The target is an XRE family transcriptional regulator from Hyphomicrobiales.

Target sequence: MLTTGNQLRAARGLVAMAQEALAAAAGVHVNTIRKMEAHAAGVITSPAHIVLKVQLALEAAGVEFLNHGRPGVRLQGGQSRHEGGESHDQA

Starting antibody Fv, numbered sequentially along each chain: VH: QVQLVQSGAEVKKPGASVKVSCKAFGYTFTDYVIHWVRQAPGQGLEWVGWIIPKYDLTRYAQKFQGRVTMTRDTSISTAYMELSRLRSDDTAVYYCARSQLFNDANYLDYWGQGTMVTVSS VL: DIQMTQSPSSVSASVGDRVTIACQASQSIYGYLNWYQQRPGKAPQLLIYKASTLHSGVPSRFSGSGSGTDFTLTINSLQPEDFATYYCQQDFYPDLTFGGGTKLEIK

Here is the predicted structure of the unmutated complex.
Amino acid sequence: MLTTGNQLRAARGLVAMAQEALAAAAGVHVNTIRKMEAHAAGVITSPAHIVLKVQLALEAAGVEFLNHGRPGVRLQGGQSRHEGGESHDQA
Amino acid sequence: QVQLVQSGAEVKKPGASVKVSCKAFGYTFTDYVIHWVRQAPGQGLEWVGWIIPKYDLTRYAQKFQGRVTMTRDTSISTAYMELSRLRSDDTAVYYCARSQLFNDANYLDYWGQGTMVTVSS
Amino acid sequence: DIQMTQSPSSVSASVGDRVTIACQASQSIYGYLNWYQQRPGKAPQLLIYKASTLHSGVPSRFSGSGSGTDFTLTINSLQPEDFATYYCQQDFYPDLTFGGGTKLEIK
């Protein structure tokens, strides 16, 4: 589950998305992404449905959110079949 | 006046590919998302995917993953949808439609006229 | 995956009647529901967005309501031009999903 600003920034980095590109993919304003990331290590205070929209966009881009008592992010096991060491995407 | 103008009807054989174009008029092409939606004869609407022309970002419905490619040419305000390995159940009218980028919504406010693609042996 | 269920699949009505069309989402979509009208042989046209906001130029006899999973489109005092097929569509999730449609026929 997406909960912190740093977790959001890490997730965005994993899929090489600029803040504007993520906002576009999630269907939210770019200022929404900026506000969420500004929480850094703190908990995001945006409305729950907005946080969910952003989380769903990142999951659709290949991010998995971890919640087993140790919040984190990783790529899903869905790297490109042509990857052979290639990048996950082209932002 | 906002308008989306699509390429003409296509007749294809099974196994072929088709590329449909959608040219935008009367607005800033890169401020919007372009969606593709199809409708088989007598059937409902089915979302195929979207492209965000500003960033060249795409998302495809899982049903079409691996067979559809959406592209654009921002210099002529045109989006394209290419569907490969056609089969008879791909026979449909294919629409392009737009939604506003960075709006907390993806409602489709303007639609193209549709492009009939017929796949027959 | 989110599923959108419309009911009824068809309805017969007379000019001047009041008609309601239901749309149900398999999970909460909050207020992220849009309605489209499609006349025979034409592209769909946006009617209502965000559950209840009329698109520019849409007559006030159309109204939408609902939130969460249950939504309705109401047409007061049907006109001859309202005989068409109506689709709901959710835009909360990344993959857009349409309902199966409701055909409104003249009685």
């Amino acid at each position: 589950m997406l909960t912190t600003g740093n977790q959001l920034r890490a997730a965005r980095g994993l899929v090489a998305m600029a803040q504007e590109a993520l906002a576009a993919a999630a269907g939210v304003h770019v200022n929404t992404i900026r506000k969420m990331e500004a929480h850094a290590a703190g908990v995001i205070t945006s409305p729950a449905h907005i946080v969910l929209k952003v989380q769903l966009a990142l999951e659709a881009a290949g991010v998995e959110f971890l919640n087993h008592g140790r919040p984190g992010v990783r790529l899903q096991g869905g790297q490109s079949r042509h990857e052979g060491g290639e990048s996950h995407d082209q932002a | 006046q906002v308008q989306l103008v699509q390429s003409g009807a296509e007749v294809k054989k099974p196994g072929a590919s088709v590329k449909v174009s959608c040219k935008a008029f009367g607005y800033t092409f890169t401020d919007y998302v372009i969606h593709w939606v199809r409708q088989a004869p007598g059937q409902g609407l089915e979302w195929v995917g979207w492209i965000i022309p500003k960033y060249d970002l795409t998302r495809y419905a899982q049903k079409f993953q691996g067979r559809v490619t959406m592209t654009r040419d921002t210099s002529i305000s045109t989006a394209y949808m290419e569907l490969s390995r056609l089969r008879s159940d791909d026979t449909a009218v294919y629409y392009c439609a737009r939604s506003q980028l960075f709006n907390d919504a993806n409602y489709l406010d303007y639609w193209g006229q549709g492009t009939m693609v017929t796949v027959s042996s | 995956d989110i599923q959108m269920t419309q009911s009824p699949s068809s309805v017969s009505a007379s000019v001047g009647d009041r008609v309601t069309i239901a749309c149900q989402a398999s999970q909460s979509i909050y207020g992220y529901l849009n309605w489209y009208q499609q006349r025979p042989g034409k592209a769909p046209q946006l009617l209502i967005y965000k559950a209840s906001t009329l698109h520019s130029g849409v007559p006030s006899r159309f109204s939408g309501s609902g939130s969460g999973t249950d939504f309705t489109l109401t047409i007061n005092s049907l006109q001859p031009e309202d005989f068409a097929t109506y689709y709901c569509q959710q835009d909360f999730y990344p993959d857009l999903t349409f309902g199966g449609g409701t055909k409104l026929e003249i009685k």

All structures and effects on binding described here are computed, not measured.

Round 1 tests VH Y55F in CDR-H2, where the tyrosine lies against target E20 and A21 and hydrogen-bonds to E20. Modelled with the target, the variant seems no different as a binder, so the starting design remains the reference. Phenylalanine loses the bond but adds target A24, and VH F102 reaches target V30, so extra packing may offset the loss.

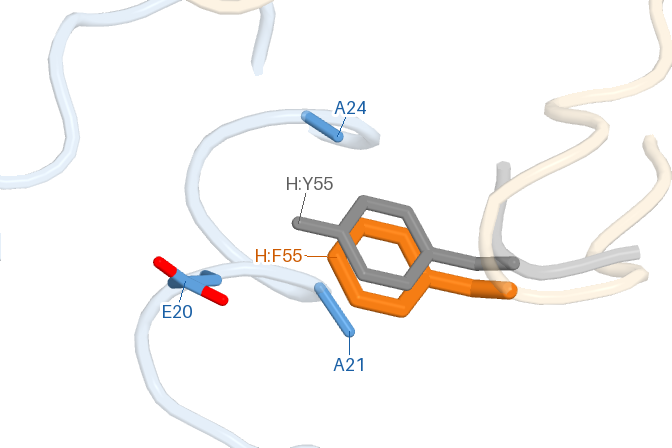
VH Y55F, with the old side chain in gray, the new one in orange and target E20, A21 and A24 in blue. The close-ups each come from a single predicted structure, whose polar contacts are dashed; the text goes by what most predictions agree on, which may be fewer bonds.

Round 2 tests VH D104L in CDR-H3, where the aspartate forms a salt bridge with target K53. Predicted affinity stays about the same, and the mutation is not kept. Leucine rests on target V28 instead, suggesting that the bridge is replaceable.

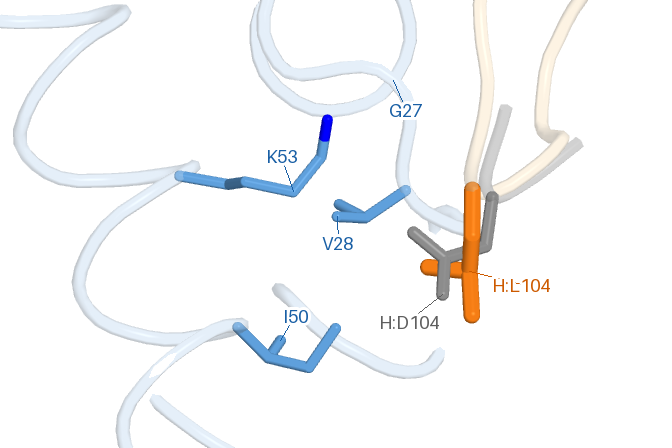
VH D104L beside target G27, V28, I50 and K53.

Round 3 tests VH L101I + VL F92L. The CDR-H3 leucine contacts target A24, and the CDR-L3 phenylalanine covers target H49, L52 and K53. Given this pair, the antibody is expected to bind much as before, so the reference stands. VH I101 keeps its contact, while VL L92 loses target H49. New hydrogen bonds, from VL Y32 to target H49 and between the backbones of VH D104 and target G27, may compensate.

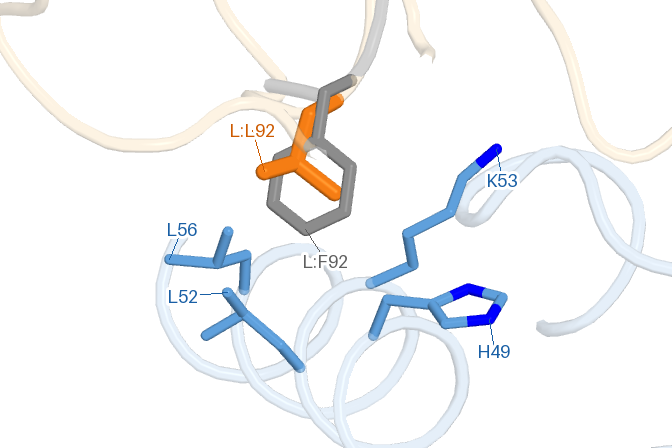
VL F92L beside target H49, L52, K53 and L56.

Round 4 tests VH F102L + VH N103Y + VL Y32L + VL D91T. VH F102 sits on target E20 and A24, and VL Y32 in CDR-L1 on target H49 and K53; the other two only graze the surface. Computed affinity falls far below the reference, and the set is dropped. No reliable pose emerges, though losing two aromatic contacts is a plausible cause.

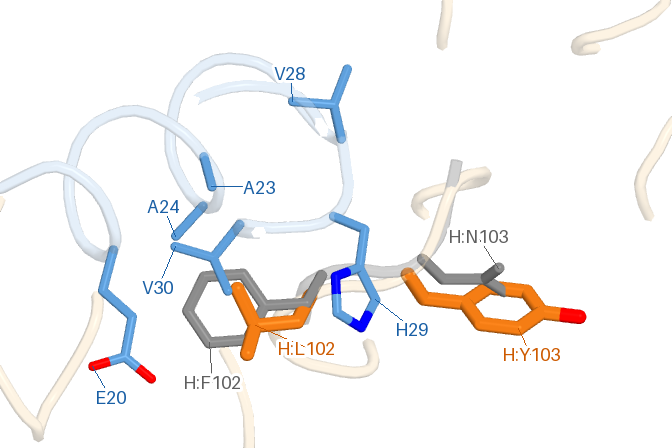
VH F102L + VH N103Y near target E20, A24, V28 and H29.

Round 5 tests VH L57V in CDR-H2, where the leucine just brushes target M17 and A21. With valine, the modelled complex seems far more loosely bound, so leucine stays. The variant cannot be placed with confidence, and such faint original contacts do not explain so large a loss.

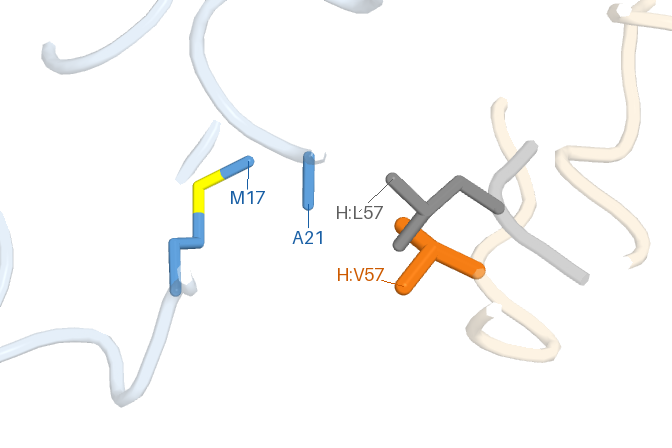
VH L57V beside target M17 and A21.

For round 6, consider VH L101I + VH F102T, where both old residues touch target A24 and the phenylalanine also meets target E20. The pair is predicted to improve binding and becomes the reference. The pose shifts: VH I101 gains target E20, VH T102 makes little contact, and the backbones of VH A105 and target G27 form a hydrogen bond. The loop may settle better, but neither mutation is tested alone.

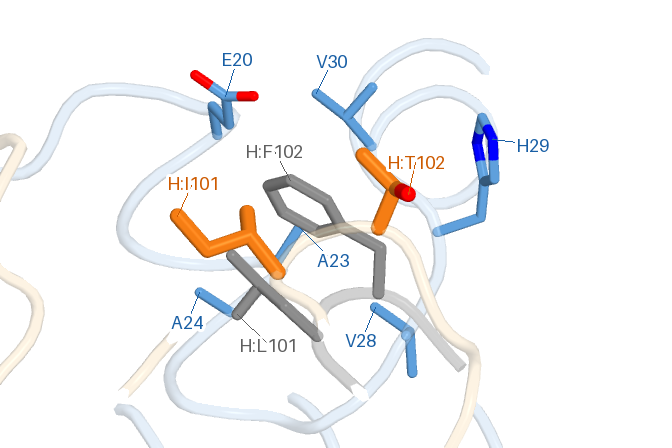
VH L101I + VH F102T near target E20, A24 and H29.

Round 7 tests VH Y55K + VH I101W + VH N106H + VL P94D. VH Y55 and I101 together cover target A18, E20, A21 and A24, VH N106 skims target A24, A25 and G27, and VL P94 rests on target L56 and A60. The modelled variant appears a far weaker binder and is discarded. Its pose is uncertain, but new charges and bulk may suit these largely nonpolar patches poorly.

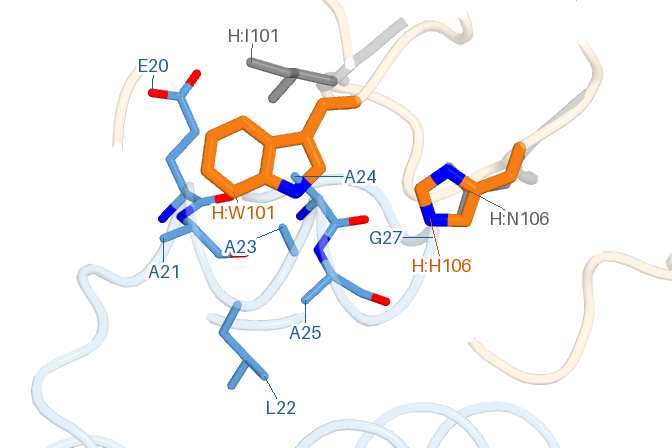
VH I101W + VH N106H, laid onto the reference pose near target E20, A24, A25 and G27.

Round 8 tests VH R59Y + VH N106T + VL Y30L + VL F92W. VH R59 hydrogen-bonds to the backbone of target A60, and VH N106 is peripheral. Both VL rings touch target H49, with the phenylalanine also covering target L52, K53 and L56. Predicted affinity goes down sharply, so the reference stands. Without a dependable pose, the cause remains open.

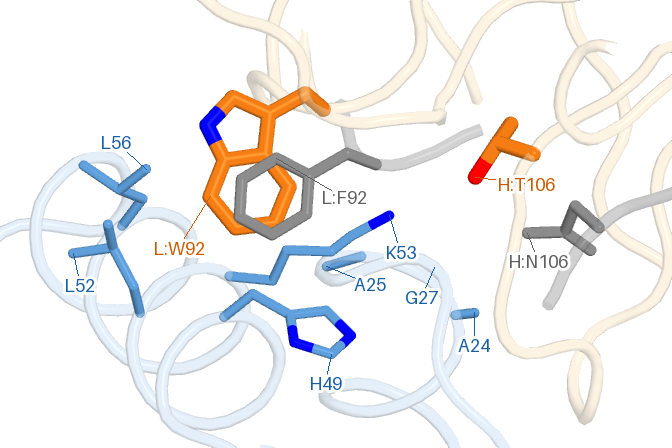
VL F92W + VH N106T near target A25, G27, H49, L52 and L56.

Round 9 tests VH Y55F + VL D91S + VL F92L + VL Y93S. VH Y55 hydrogen-bonds to target E20, and VL D91 has a backbone hydrogen bond to target K53. VL F92 spans the target helix from H49 to L56, and VL Y93 meets target L56. Given these mutations, the antibody is predicted to bind better, and all four join the reference.

VH F55 now covers target E20, A21 and A24, VL L92 keeps target L52 and L56, and both serines hardly engage. VL Y32 gains a hydrogen bond to target H49, while VH A105 loses its backbone bond. Smaller CDR-L3 side chains may let the helix seat better, though no single mutation can be credited.

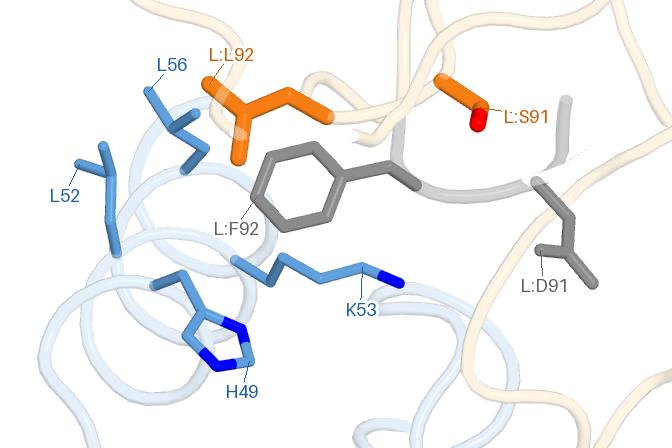
VL F92L + VL D91S beside target H49, L52, K53 and L56.

Round 10 tests VH T102W, where the threonine now leans on target H29. Computed affinity rises relative to the reference, and the mutation is kept. Tryptophan spreads over target E20, A23, A24 and V30 and hydrogen-bonds to the E20 backbone. The small alanines probably leave room for its broad ring, which also carries a hydrogen-bond donor that the original phenylalanine lacks.

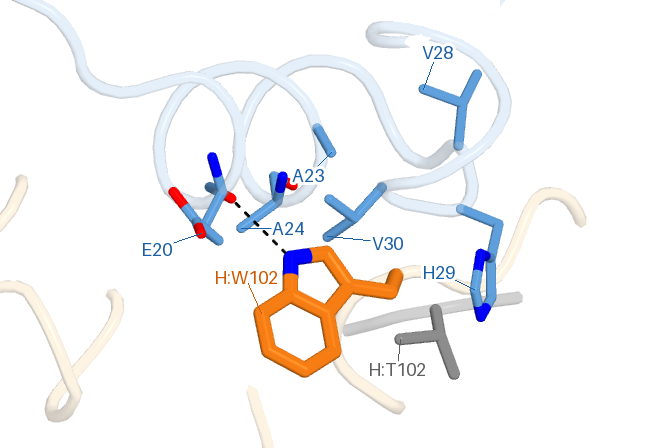
VH T102W beside target E20, A23, A24, H29 and V30.

Round 11 tests VH D104H + VL Y32R. The aspartate has a backbone hydrogen bond to target K53, while the tyrosine lies against target H49 and K53 and bonds to H49. With this pair, the modelled complex seems far more loosely bound, and neither is kept. VL R32 retains the bond but brings positive charge close to target K53, which probably repels it. VH H104 makes little contact, and VH W102 loses its hydrogen bond and its hold on target V30.

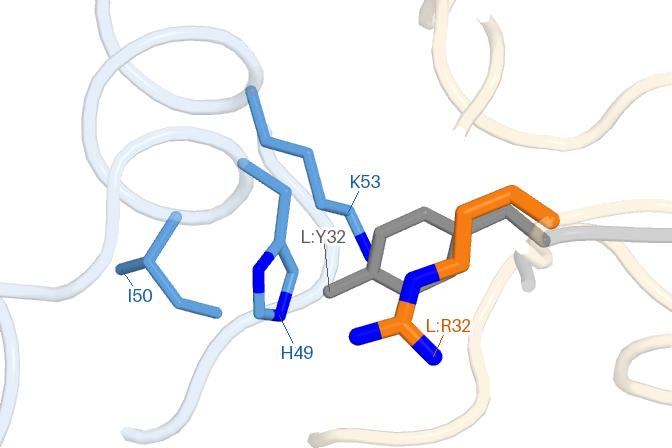
VL Y32R beside target H49, I50 and K53.

For round 12, consider VL Y30F in CDR-L1, where the tyrosine rests on target H49. It is predicted to leave binding about the same, so tyrosine stays. Phenylalanine makes the same contact, suggesting that the hydroxyl adds little.

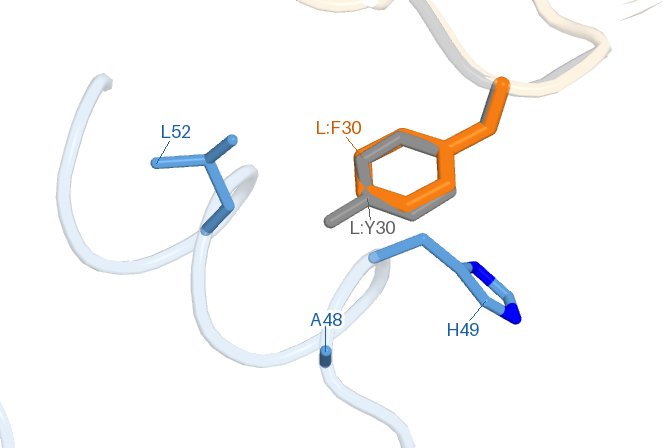
VL Y30F beside target A48, H49 and L52.

Round 13 tests VH T58H + VH W102Y + VL Y32L + VL S93Y. VH W102 and VL Y32 hold their patches around target A24 and H49, VL S93 grazes target L56, and VH T58 has no consistent partner. The modelled variant seems a weaker binder and is dropped. In a shifted pose, VH Y102 loses target E20 but gains a backbone bond to target H29, VL L32 nearly loses contact, and VL Y93 meets target L56. The losses at VH 102 and VL 32 may outweigh the gains.

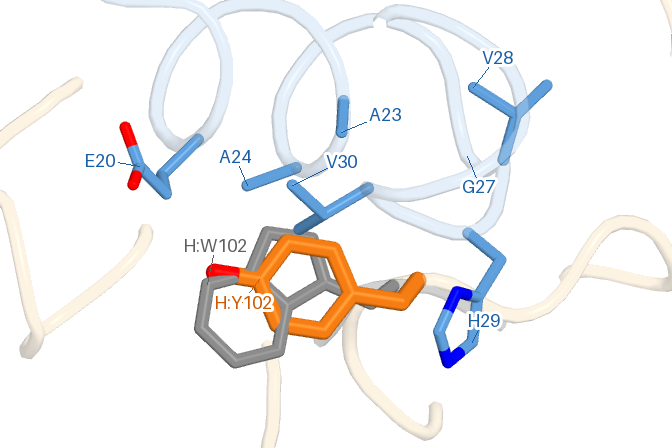
VH W102Y beside target E20, A23, A24, H29 and V30.

Round 14 tests VH F55Y + VH I101L + VH W102Y + VL L92F. The three VH residues cluster around target A24, and VL L92 contacts target L52 and L56. Predicted affinity drops steeply, and the reference is unchanged. The pose shifts, VH Y102 keeps only target A23 and A24, and VH D104 loses its bond to target K53. The other mutated residues keep or extend their contacts, which points toward the missing tryptophan without isolating it.

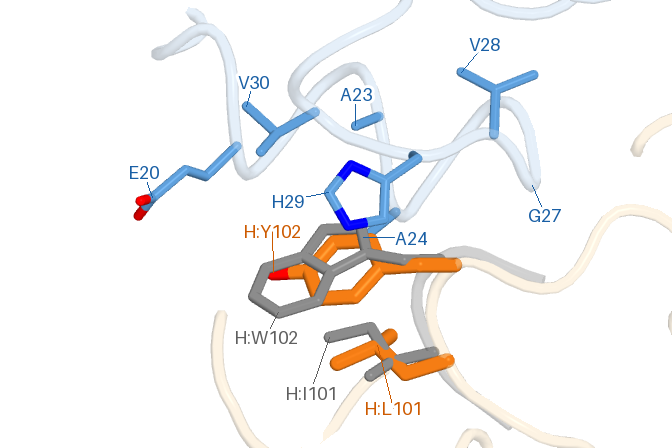
VH W102Y + VH I101L near target E20, A23, A24 and V30.

Round 15 tests VH T58H + VH N103Q + VH N106W + VL Y32D. Of these, only VL Y32 is firmly engaged, on target H49 and K53. Given this set, the antibody is expected to bind worse, so it is not kept. VL D32 bonds to target H49 and forms a salt bridge with K53, and VH W106 reaches target A25, but VH W102 loses target V30. The new bridge may not repay the lost aromatic packing.

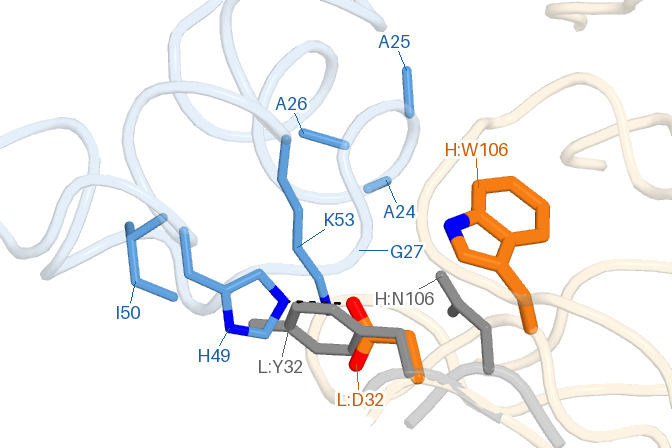
VL Y32D + VH N106W near target A25, G27, H49 and K53.

Round 16 tests VH F55Y + VH W102K + VL Y32F + VL S93F. Both VH rings cover target E20 and A24, VL Y32 bonds to target H49, and VL S93 skims target L56. Computed affinity lands far below the reference, and the set is discarded. The new rings all find packing partners, but VH K102 only brushes target V28 and H29, and VL F32 lacks the hydrogen bond. Either loss could contribute.

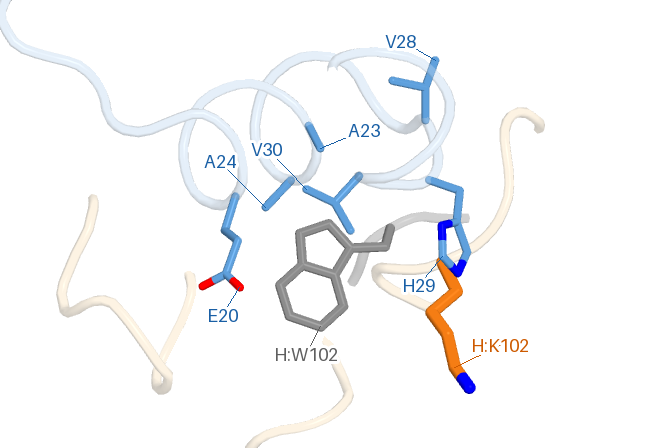
VH W102K near target E20, A24, V28 and H29.

Round 17 tests VH I52H + VH N103T. The CDR-H2 isoleucine sits on target A24, and the asparagine lightly touches target G27. With this pair, the modelled complex seems much more loosely bound, and the reference stands. Both new residues keep those contacts, yet VH W102 loses target E20 and A23 along with its hydrogen bond, so the damage may be indirect.

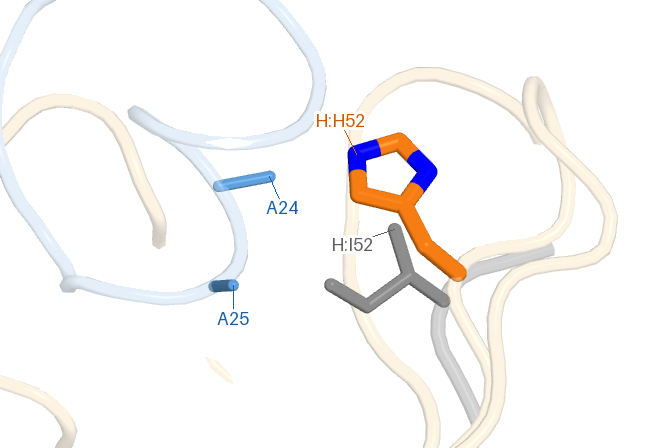
VH I52H beside target A24 and A25.

The best design is the reference from round 10, carrying VH Y55F + VH L101I + VH F102W + VL D91S + VL F92L + VL Y93S relative to the start. It is predicted to bind far better than the starting design, with a confidently modelled interface.

Final sequence: VH: QVQLVQSGAEVKKPGASVKVSCKAFGYTFTDYVIHWVRQAPGQGLEWVGWIIPKFDLTRYAQKFQGRVTMTRDTSISTAYMELSRLRSDDTAVYYCARSQIWNDANYLDYWGQGTMVTVSS VL: DIQMTQSPSSVSASVGDRVTIACQASQSIYGYLNWYQQRPGKAPQLLIYKASTLHSGVPSRFSGSGSGTDFTLTINSLQPEDFATYYCQQSLSPDLTFGGGTKLEIK

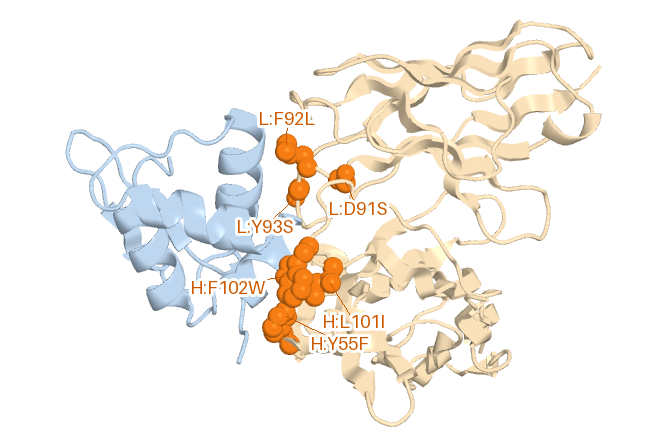
The final complex, with the target in pale blue, the binder in pale orange and side chains that differ from the start as orange spheres.

The predictions favor mostly nonpolar packing against two target helices. Around target E20 to A25, they prefer tryptophan at VH 102, the only gain isolated by a single mutation, supported by aromatic VH W50 and F55 and aliphatic VH I52 and I101. Along target H49 to A60, they favor tyrosine at VL 32 for both packing and a hydrogen bond, accept tyrosine or phenylalanine at VL 30, and prefer the compact set of VL S91, L92 and S93 beside VL P94. VH R59 and D104 add hydrogen bonds to target A60 and K53, although a salt bridge to K53 appears dispensable.

The predictions argue against shortening VH L57 to valine. Less certainly, since these mutations come in groups, they also disfavor positive charge beside target K53, removing the ring at VL 32, and any change that replaces or dislodges VH W102.